# Nanobody design against a protein-L-isoaspartate O-methyltransferase

The target, a protein-L-isoaspartate O-methyltransferase from a Gemmatimonadota bacterium: MANRLVEDPAFVSYRRKLIERIANRGVEELDILELFDKVPRHLFIPDGSKARSYEDVALPIGYGQTASQPSLQALYLSLLRPTLDETVLEIGTGCGFLTAILSLTAERVYSVERIRELSKSARKRLDDLSINNVALMVGDGSIGWRRYSPFDVIIVSAASPIVPPALIDQLANGGRMLIPVGSHKKQELILVTKKKGEVVQQVAHPECTFVPLIGEFGWNGNLNQGRRTT

The starting nanobody (VHH): QVQLVESGGGLVQAEGSLRLSCLVSGDISSNAYMGWYRQAPGKQREFVARINGLLGNVYADSVRGRFTISKDNSKKTLYLQMGSLQPEDTAVYYCRLWDDGKYWGQGTQVTVSS

A model of the two together, with the target as the first chain:
Amino acid sequence: MANRLVEDPAFVSYRRKLIERIANRGVEELDILELFDKVPRHLFIPDGSKARSYEDVALPIGYGQTASQPSLQALYLSLLRPTLDETVLEIGTGCGFLTAILSLTAERVYSVERIRELSKSARKRLDDLSINNVALMVGDGSIGWRRYSPFDVIIVSAASPIVPPALIDQLANGGRMLIPVGSHKKQELILVTKKKGEVVQQVAHPECTFVPLIGEFGWNGNLNQGRRTT
Amino acid sequence: QVQLVESGGGLVQAEGSLRLSCLVSGDISSNAYMGWYRQAPGKQREFVARINGLLGNVYADSVRGRFTISKDNSKKTLYLQMGSLQPEDTAVYYCRLWDDGKYWGQGTQVTVSS
């Protein structure tokens, strides 16, 4: 077959061990585990950390950012369950690994990254794998991507002081969002669902640690837009 | 400007096979993404399969192992090889292309009799 990925067999072996570890941590859905088997995480990790690509930990990717722990990313998929007929908004493209995973689960992925250099690198990696159902934007993720709204699924890979109202507005009827909320010292993973205009928020995980979501409705945002000290 | 023409549908007995074709006319980018969808009577249109670069093609669970999507770039044609057909596969099958815009074909009817 002329259109096949060629990989170092050692990385394939390490990836299979990571998948076992993800399953042992409670994400046992075979279709989710298959996604992690298909996407070569080591191609998304900078050379300095590449040997650690299949450890179940967050890894530095430059610019003060991290590639999230794989088992946490698997939990995101288990809770959100995108379908092949749905659109996804990802906030925090990062290295592009979760973006590539999402491209296998959804009709189309729209991904926003604040840091231009990370977005450029992610675009190259996605293009090298010929992944075509992903659109990337450099911008403020806390304001979403209104041109392509509404979204069935929103995934936020950075912690916000509040659930950004722009993201709630851009969530489709029947849609769901996962977002870490809190300070760098105390964060909770919040599941937001919308049905017939009603918005419900619930704690999906009591503790998590993410880099800060920087933007108008996140950290260092424009407080003139109604943010309160309360 | 871009047009999609499906063909190859028809009536087939259960466990039979069909091959659908989608001819693309017009200029499309190298990043264009293509797939097949289907719509059974009274149901919403649903995803069937798509071409997906080096990570392997994507299939709906209901067709995995029975259907094979492929593309011939020289002929600008997307194919769907359908095997082990069952009555529940009866639907109008649509080719879809994403490029700068969204494009659908007019569809081709597949009817699987028991």
């Amino acid at each position: 077959m002329a259109n096949r990925l060629v990989e170092d067999p050692a990385f394939v072996s390490y990836r299979r061990k990571l998948i076992e570890r993800i399953a042992n941590r409670g994400v046992e859905e075979l279709d989710i585990l298959e996604l992690f088997d298909k996407v070569p995480r080591h191609l998304f990790i900078p050379d300095g950390s590449k040997a650690r690509s299949y450890e179940d930990v967050a890894l530095p990717i430059g610019y003060g950012q991290t590639a999230s722990q794989p088992s946490l990313q698997a939990l995101y998929l288990s809770l959100l369950r995108p379908t092949l007929d749905e659109t996804v908004l990802e906030i925090g493209t990062g290295c592009g690994f979760l973006t590539a995973i999402l491209s296998l689960t959804a009709e189309r992925v729209y991904s926003v990254e604040r840091i231009r250099e990370l977005s450029k690198s992610a675009r190259k990696r996605l293009d090298d794998l010929s992944i075509n159902n992903v659109a990337l934007m450099v911008g403020d993720g806390s304001i979403g991507w209104r041109r392509y709204s509404p979204f069935d699924v929103i995934i936020v890979s950075a912690a916000s002081p509040i659930v950004p109202p722009a993201l709630i507005d851009q969530l489709a009827n029947g849609g769901r969002m996962l977002i870490p909320v809190g300070s760098h010292k105390k964060q909770e993973l919040i599941l937001v669902t919308k049905k017939k205009g009603e918005v419900v928020q619930q704690v999906a995980h009591p503790e998590c640690t993410f880099v800060p979501l920087i933007g108008e409705f996140g950290w260092n945002g424009n407080l003139n837009q109604g943010r309160r000290t309360t | 400007q871009v047009q999609l023409v499906e063909s190859g549908g028809g009536l087939v007995q259960a466990e039979g096979s069909l091959r659908l074709s989608c001819l693309v006319s017009g200029d499309i980018s190298s990043n264009a993404y293509m797939g097949w969808y289907r719509q059974a009577p009274g149901k919403q249109r649903e995803f069937v399969a798509r071409i997906n670069g080096l990570l392997g093609n994507v299939y709906a669970d209901s067709v995995r192992g029975r259907f094979t999507i492929s593309k011939d770039n020289s002929k600008k044609t997307l194919y769907l090889q359908m095997g082990s057909l069952q009555p529940e596969d009866t639907a109008v099958y649509y080719c879809r292309l994403w490029d700068d815009g969204k494009y659908w074909g007019q569809g081709t009817q597949v009817t699987v009799s028991s």

The site spanned the target's N-terminal loop, Leu84 and Asp85, the stretch from Ser103 to Arg108, and residues 128 to 133. The binder met it with all three CDRs and part of its framework. Numbering runs sequentially along each chain, with no antibody scheme.

Nothing here was measured: every structure and every effect on binding is a prediction. Each round applied swaps to the working design, the best binder up to that point.

## The base of CDR2

Round 1 made Arg50His/Asn57Gly. Binder Arg50 had hydrogen-bonded to the backbone of target Ser103 and Ala106, while Asn57 had no lasting contact. For this pair, predicted binding was lower, and the swaps were dropped. The variant could not be placed reliably. Histidine may have been too short to reach that backbone, though glycine could also have loosened the loop.

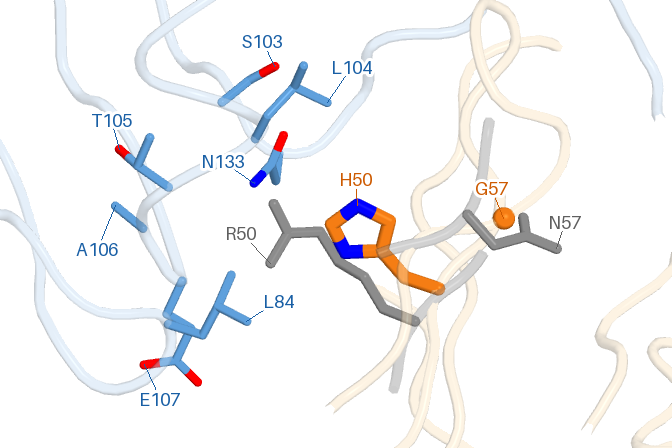
Arg50His/Asn57Gly near target Ser103 and Ala106, with old side chains gray, new ones orange and target residues blue. Here and below, any dashes link polar atoms that lie close in one sampled model; the text counts only contacts that most of the models share.

Round 2 made Asn52Gly, where the asparagine had grazed target Ser103, Leu104, Ser130 and Asn133. The variant was predicted to bind far better and became the working design. Gly52 formed no stable contact itself, so the gain probably came from relieving crowding or from sparing a polar group burial without good partners.

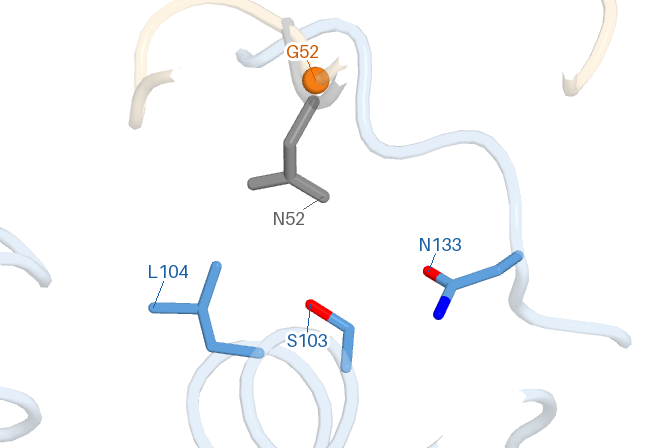
Asn52Gly beside target Ser103, Leu104 and Asn133.

## Position 33 and the CDR2 loop

Round 3 brought Tyr33Phe, at a CDR1 residue that had packed against target Asn133. This swap worsened modelled binding sharply and was discarded. Phenylalanine still lay against Asn133, so the contacts did not explain the cost of removing the hydroxyl.

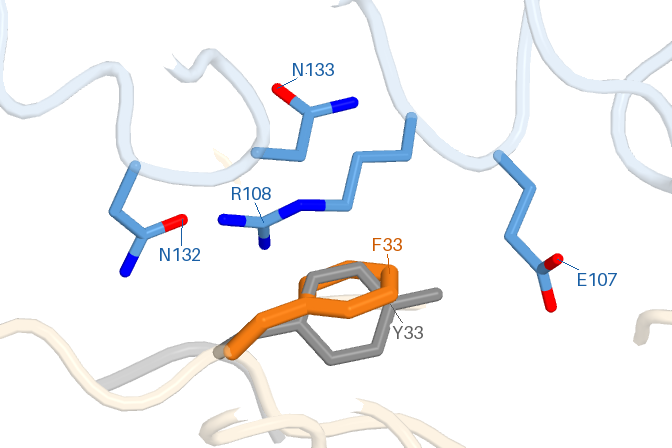
Tyr33Phe with target Glu107, Asn132 and Asn133.

Round 4 made Leu54Tyr/Leu55Gly. Binder Leu54 had rested on target Asn3, Arg4 and Leu129, with a main-chain hydrogen bond to Leu129, and Leu55 had sat against target Leu104 and Ile131. The pair was expected to lower affinity greatly, so both leucines stayed. No dependable pose emerged. Glycine probably left a hydrophobic patch uncovered, and the rigid tyrosine ring may have fitted poorly.

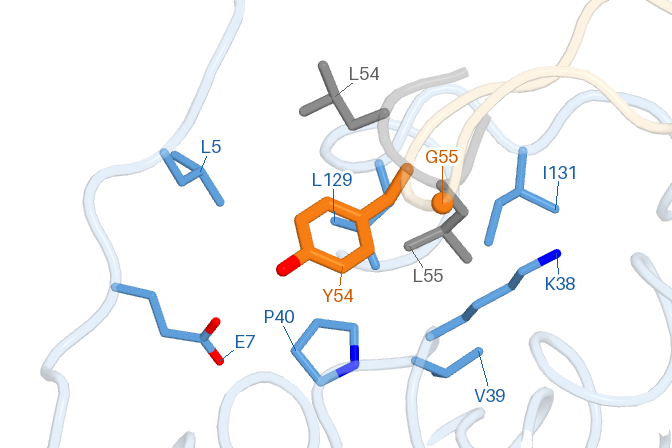
Leu54Tyr/Leu55Gly near target Leu5, Leu129 and Ile131.

Round 5 combined Tyr33Lys/Ile51Leu. Tyr33 had leaned on target Asn133, and Ile51 had brushed target Asn132. The computed verdict was much reduced binding, and neither swap was kept. The complex was too uncertain to read contacts from. A flexible, charged lysine may have been a poor substitute for a flat ring, but its effect could not be separated from that of Leu51.

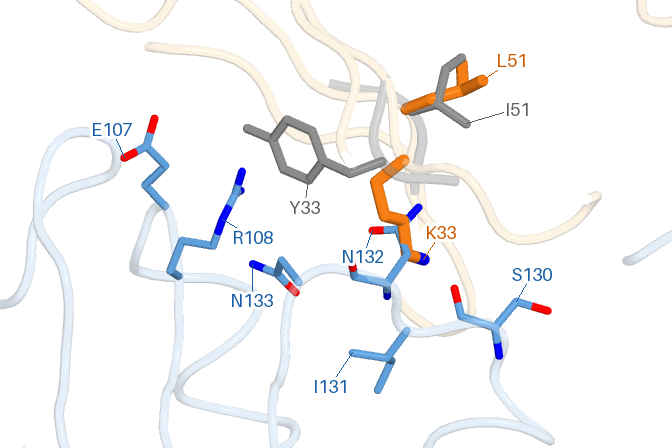
Tyr33Lys/Ile51Leu laid onto the earlier design's pose, near target Asn132 and Asn133.

## The Arg108 edge and the 129–133 loop

Round 6 made Tyr59Phe/Trp98Val. Binder Tyr59 had only skimmed target Leu84, while Trp98 in CDR3 had packed against target Arg108. For these swaps, predicted binding was about steady, and the working design stood. Phe59 kept the light touch and Val98 still met Arg108, suggesting that neither the hydroxyl nor the large indole was essential.

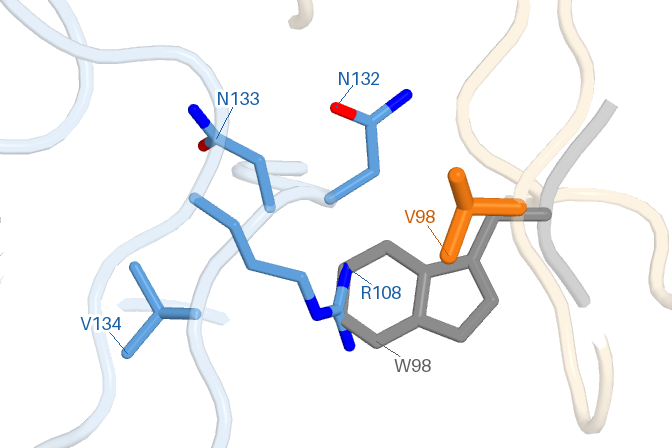
Trp98Val next to target Arg108.

Round 7 paired Tyr33Leu/Gly53Leu. Tyr33 had covered target Asn133, and Gly53 had just reached target Leu129 and Ser130. The variant bound far worse in the prediction and was set aside. Its position on the target was unclear. Losing the aromatic ring and adding bulk close to the target's loop were both plausible causes.

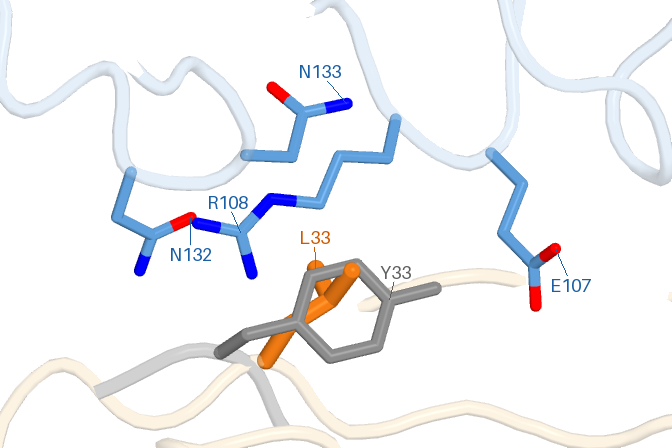
Tyr33Leu near target Glu107 and Asn133.

Round 8 introduced Ile51Ala/Gly53Tyr, at residues that had lightly touched target Asn132 (Ile51) and target Leu129 and Ser130 (Gly53). These swaps worsened computed binding severely and were not retained. No trustworthy arrangement was found. Alanine may have removed support for CDR2, and tyrosine may have needed more room than the glycine position offered.

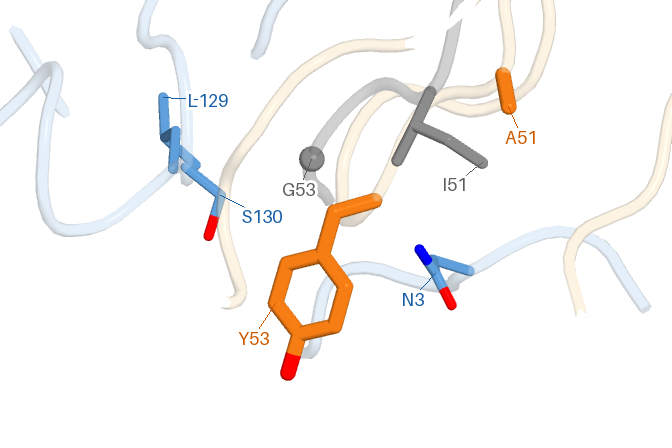
Ile51Ala/Gly53Tyr near target Asn3, Leu129 and Ser130.

## Around target Asn133 and Glu107

Round 9 made Tyr33Met alone, replacing the ring that lay on target Asn133. The swap was expected to lower affinity greatly, and tyrosine stayed. The model gave no firm placement. Methionine is hydrophobic but flexible, so hydrophobicity alone was apparently insufficient here.

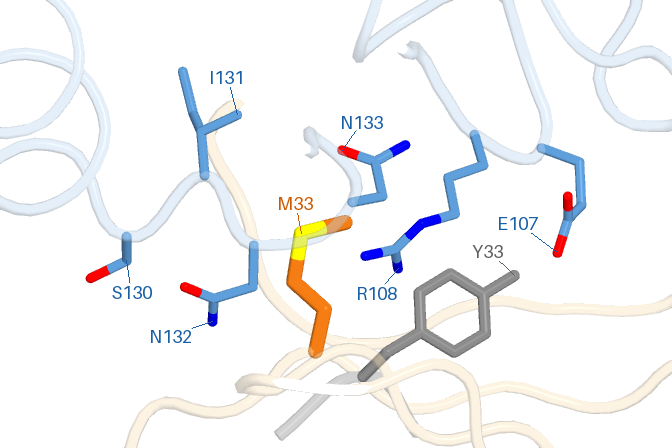
Tyr33Met among target Glu107, Asn132 and Asn133.

Round 10 made Tyr33Leu/Arg96Lys. Tyr33 had packed against target Asn133, and Arg96, salt-bridged to target Glu107 in the starting design, now only grazed it. The predicted verdict was far weaker binding, and the pair was dropped. The pose was again unreliable. Lysine preserved the charge, which made the lost ring the likelier cause, although neither swap was tested alone.

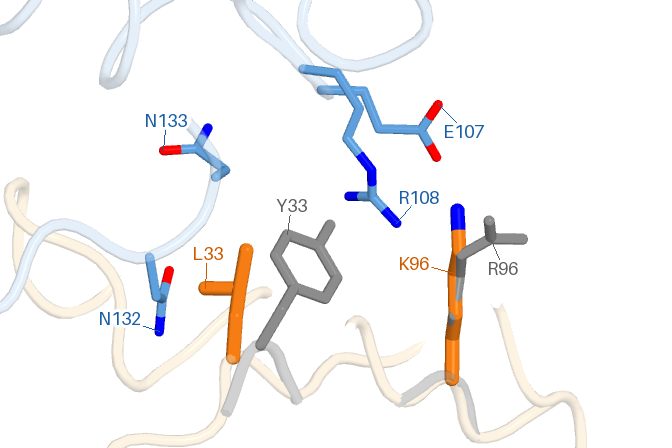
Tyr33Leu/Arg96Lys laid onto the earlier design's pose, near target Glu107 and Asn133.

Round 11 tried Tyr33Phe/Trp98Tyr, where the old rings had rested on target Asn133 and Arg108, respectively. For this combination, modelled binding was much lower, leaving the working design unchanged. Phe33 packed against target Asn132 and Asn133, while Tyr98 only skimmed target Glu107 and Arg108. Tyr33Phe alone had been costly, so it could have accounted for the result.

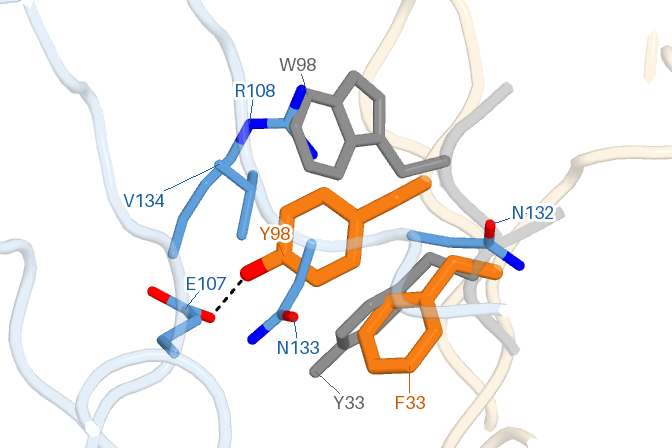
Tyr33Phe/Trp98Tyr with target Glu107, Arg108, Asn132 and Asn133.

## CDR1 and CDR2 along the 128–133 stretch

Round 12 made Gly53Thr, at the glycine that lightly touched target Leu129 and Ser130. The variant was predicted to bind far worse, and glycine remained. It had no convincing pose. Together with the leucine and tyrosine variants, this suggested that position 53 lacked room for a side chain or needed a backbone shape that favors glycine.

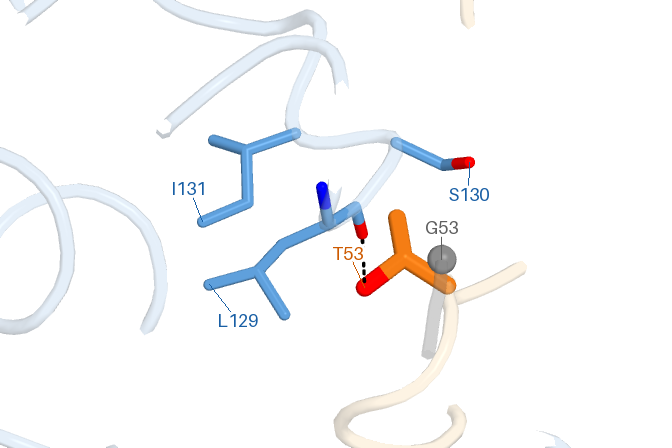
Gly53Thr beside target Leu129, Ser130 and Ile131.

Round 13 made Ala32Pro/Tyr33Phe. The backbone of Ala32 had hydrogen-bonded to target Asn132, and Tyr33 had lain against target Asn133. This pair improved predicted binding and became the working design. Both contacts persisted, and binder Asn31 gained hydrogen bonds to the backbone of target Ser130 and, through its own backbone, to Asn132.

Because Tyr33Phe alone had fared badly in the same background, proline made the difference, perhaps by holding CDR1 in a shape that presented Asn31. Proline was never tried alongside Tyr33.

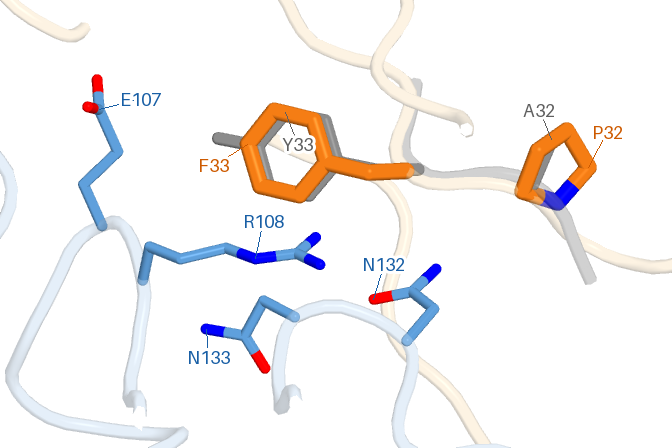
Ala32Pro/Tyr33Phe near target Asn132 and Asn133.

## The CDR2 loop and CDR3

Round 14 made Leu54Arg/Trp98Asp. Leu54 had packed against target Asn3, Leu5 and Leu129, with a main-chain bond to Leu129, and Trp98 had rested on target Glu107 and Arg108. The swaps were expected to raise affinity, and both entered the working design.

Arg54 kept the Leu5 and Leu129 contacts, adding a main-chain bond to Leu5 and a hydrogen bond to the backbone of target Asp128. Its long stem apparently stood in for leucine while its polar tip reached further. Asp98 formed a salt bridge with target Arg108. Binder Phe33 and Arg96 now packed against Glu107, although Tyr37 lost its hydrogen bond there and Arg96 came near the like-charged Arg108. Either swap, or both, could have supplied the gain.

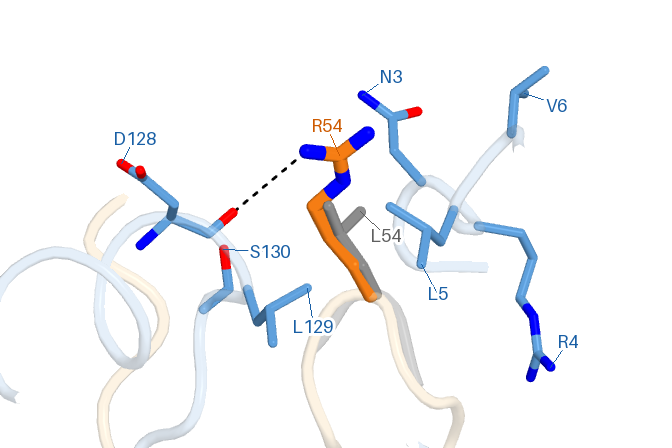
Leu54Arg among target Leu5, Asp128 and Leu129.

Round 15 made Gly52Asn/Gly56Thr, at glycines that had grazed target Ser130 and Arg4, respectively. The computed verdict was greatly reduced binding, and both glycines stayed. Asn52 brushed target Ser103, Leu104, Ser130, Asn132 and Asn133, and Thr56 brushed Leu104. Binder Leu55 gained packing on target Ile131, but binder Asn31, Phe33 and Ile51 lost contacts with target Ser130, Glu107 and Asn132, respectively. This agreed with crowding at position 52, as inferred in round 2, though threonine may have contributed.

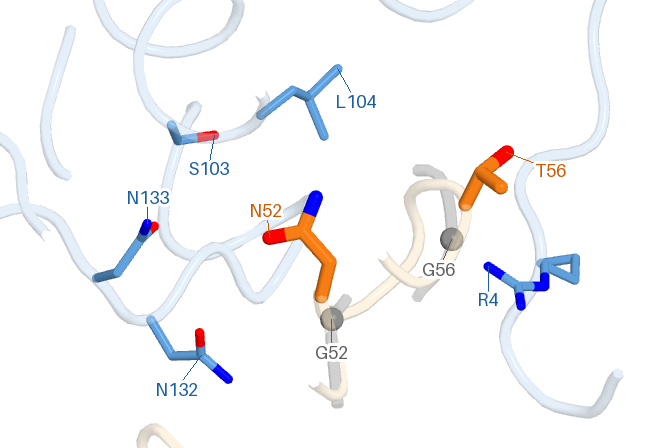
Gly52Asn/Gly56Thr near target Arg4, Ser103, Leu104 and Asn133.

Round 16 made Arg54Asn/Arg96Tyr. Arg54 had engaged target Leu5, Asp128 and Leu129, and Arg96 had packed and formed a salt bridge with target Glu107, close to Arg108. For this pair, predicted binding was far lower, so both arginines remained. The variant could not be positioned with confidence. Asparagine probably lacked the reach and packing surface, and tyrosine could not supply the charge.

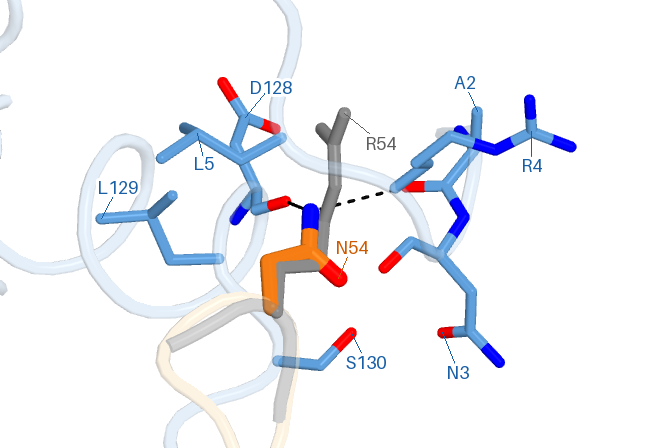
Arg54Asn near target Leu5, Asp128 and Leu129.

## The complete interface

The best design came from round 14 and carried Ala32Pro/Tyr33Phe/Asn52Gly/Leu54Arg/Trp98Asp. It was predicted to bind far better than the starting nanobody, with a confidently modelled interface.

Its sequence: QVQLVESGGGLVQAEGSLRLSCLVSGDISSNPFMGWYRQAPGKQREFVARIGGRLGNVYADSVRGRFTISKDNSKKTLYLQMGSLQPEDTAVYYCRLDDDGKYWGQGTQVTVSS

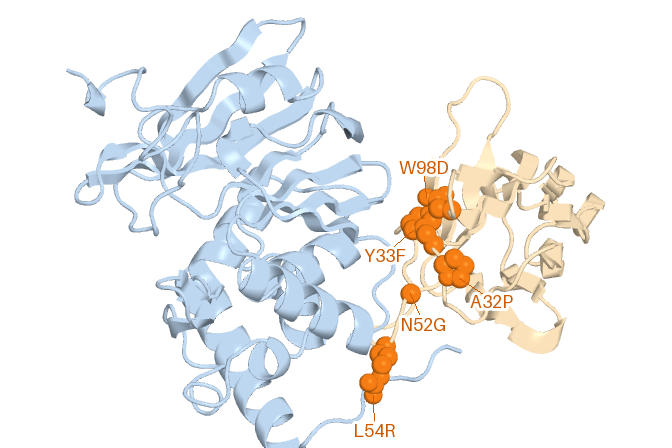
The whole final complex, with the target pale blue, the binder pale orange and side chains that differ from the start as orange spheres.

## What the target wants

The predictions favored a close fit along target residues 128 to 133, held largely by hydrogen bonds involving backbone atoms, from binder Asn31, Pro32, Ile51 and Arg54. Glycine at binder positions 52 and 53 seemed to permit that approach. Position 33 favored an aromatic ring against target Asn133, with phenylalanine succeeding only alongside Pro32.

Binder position 54 suited a side chain able to pack against target Leu5 and Leu129, with arginine also reaching Asp128. Hydrophobic residues covered the target's other leucines, Leu55 on Leu104 and Phe47 and Val58 on Leu84, while binder Arg50 bonded to the backbone of target Ser103. The charged edge accepted complementary partners: binder Arg96 and Lys102 for target Glu107, and Asp98 for target Arg108, although position 98 appeared tolerant.

The predictions argued against side chains at 52 or 53 and non-aromatic residues at 33. They also disfavored replacing Arg50, Ile51, Leu55 or Arg96, though that evidence came only from paired swaps.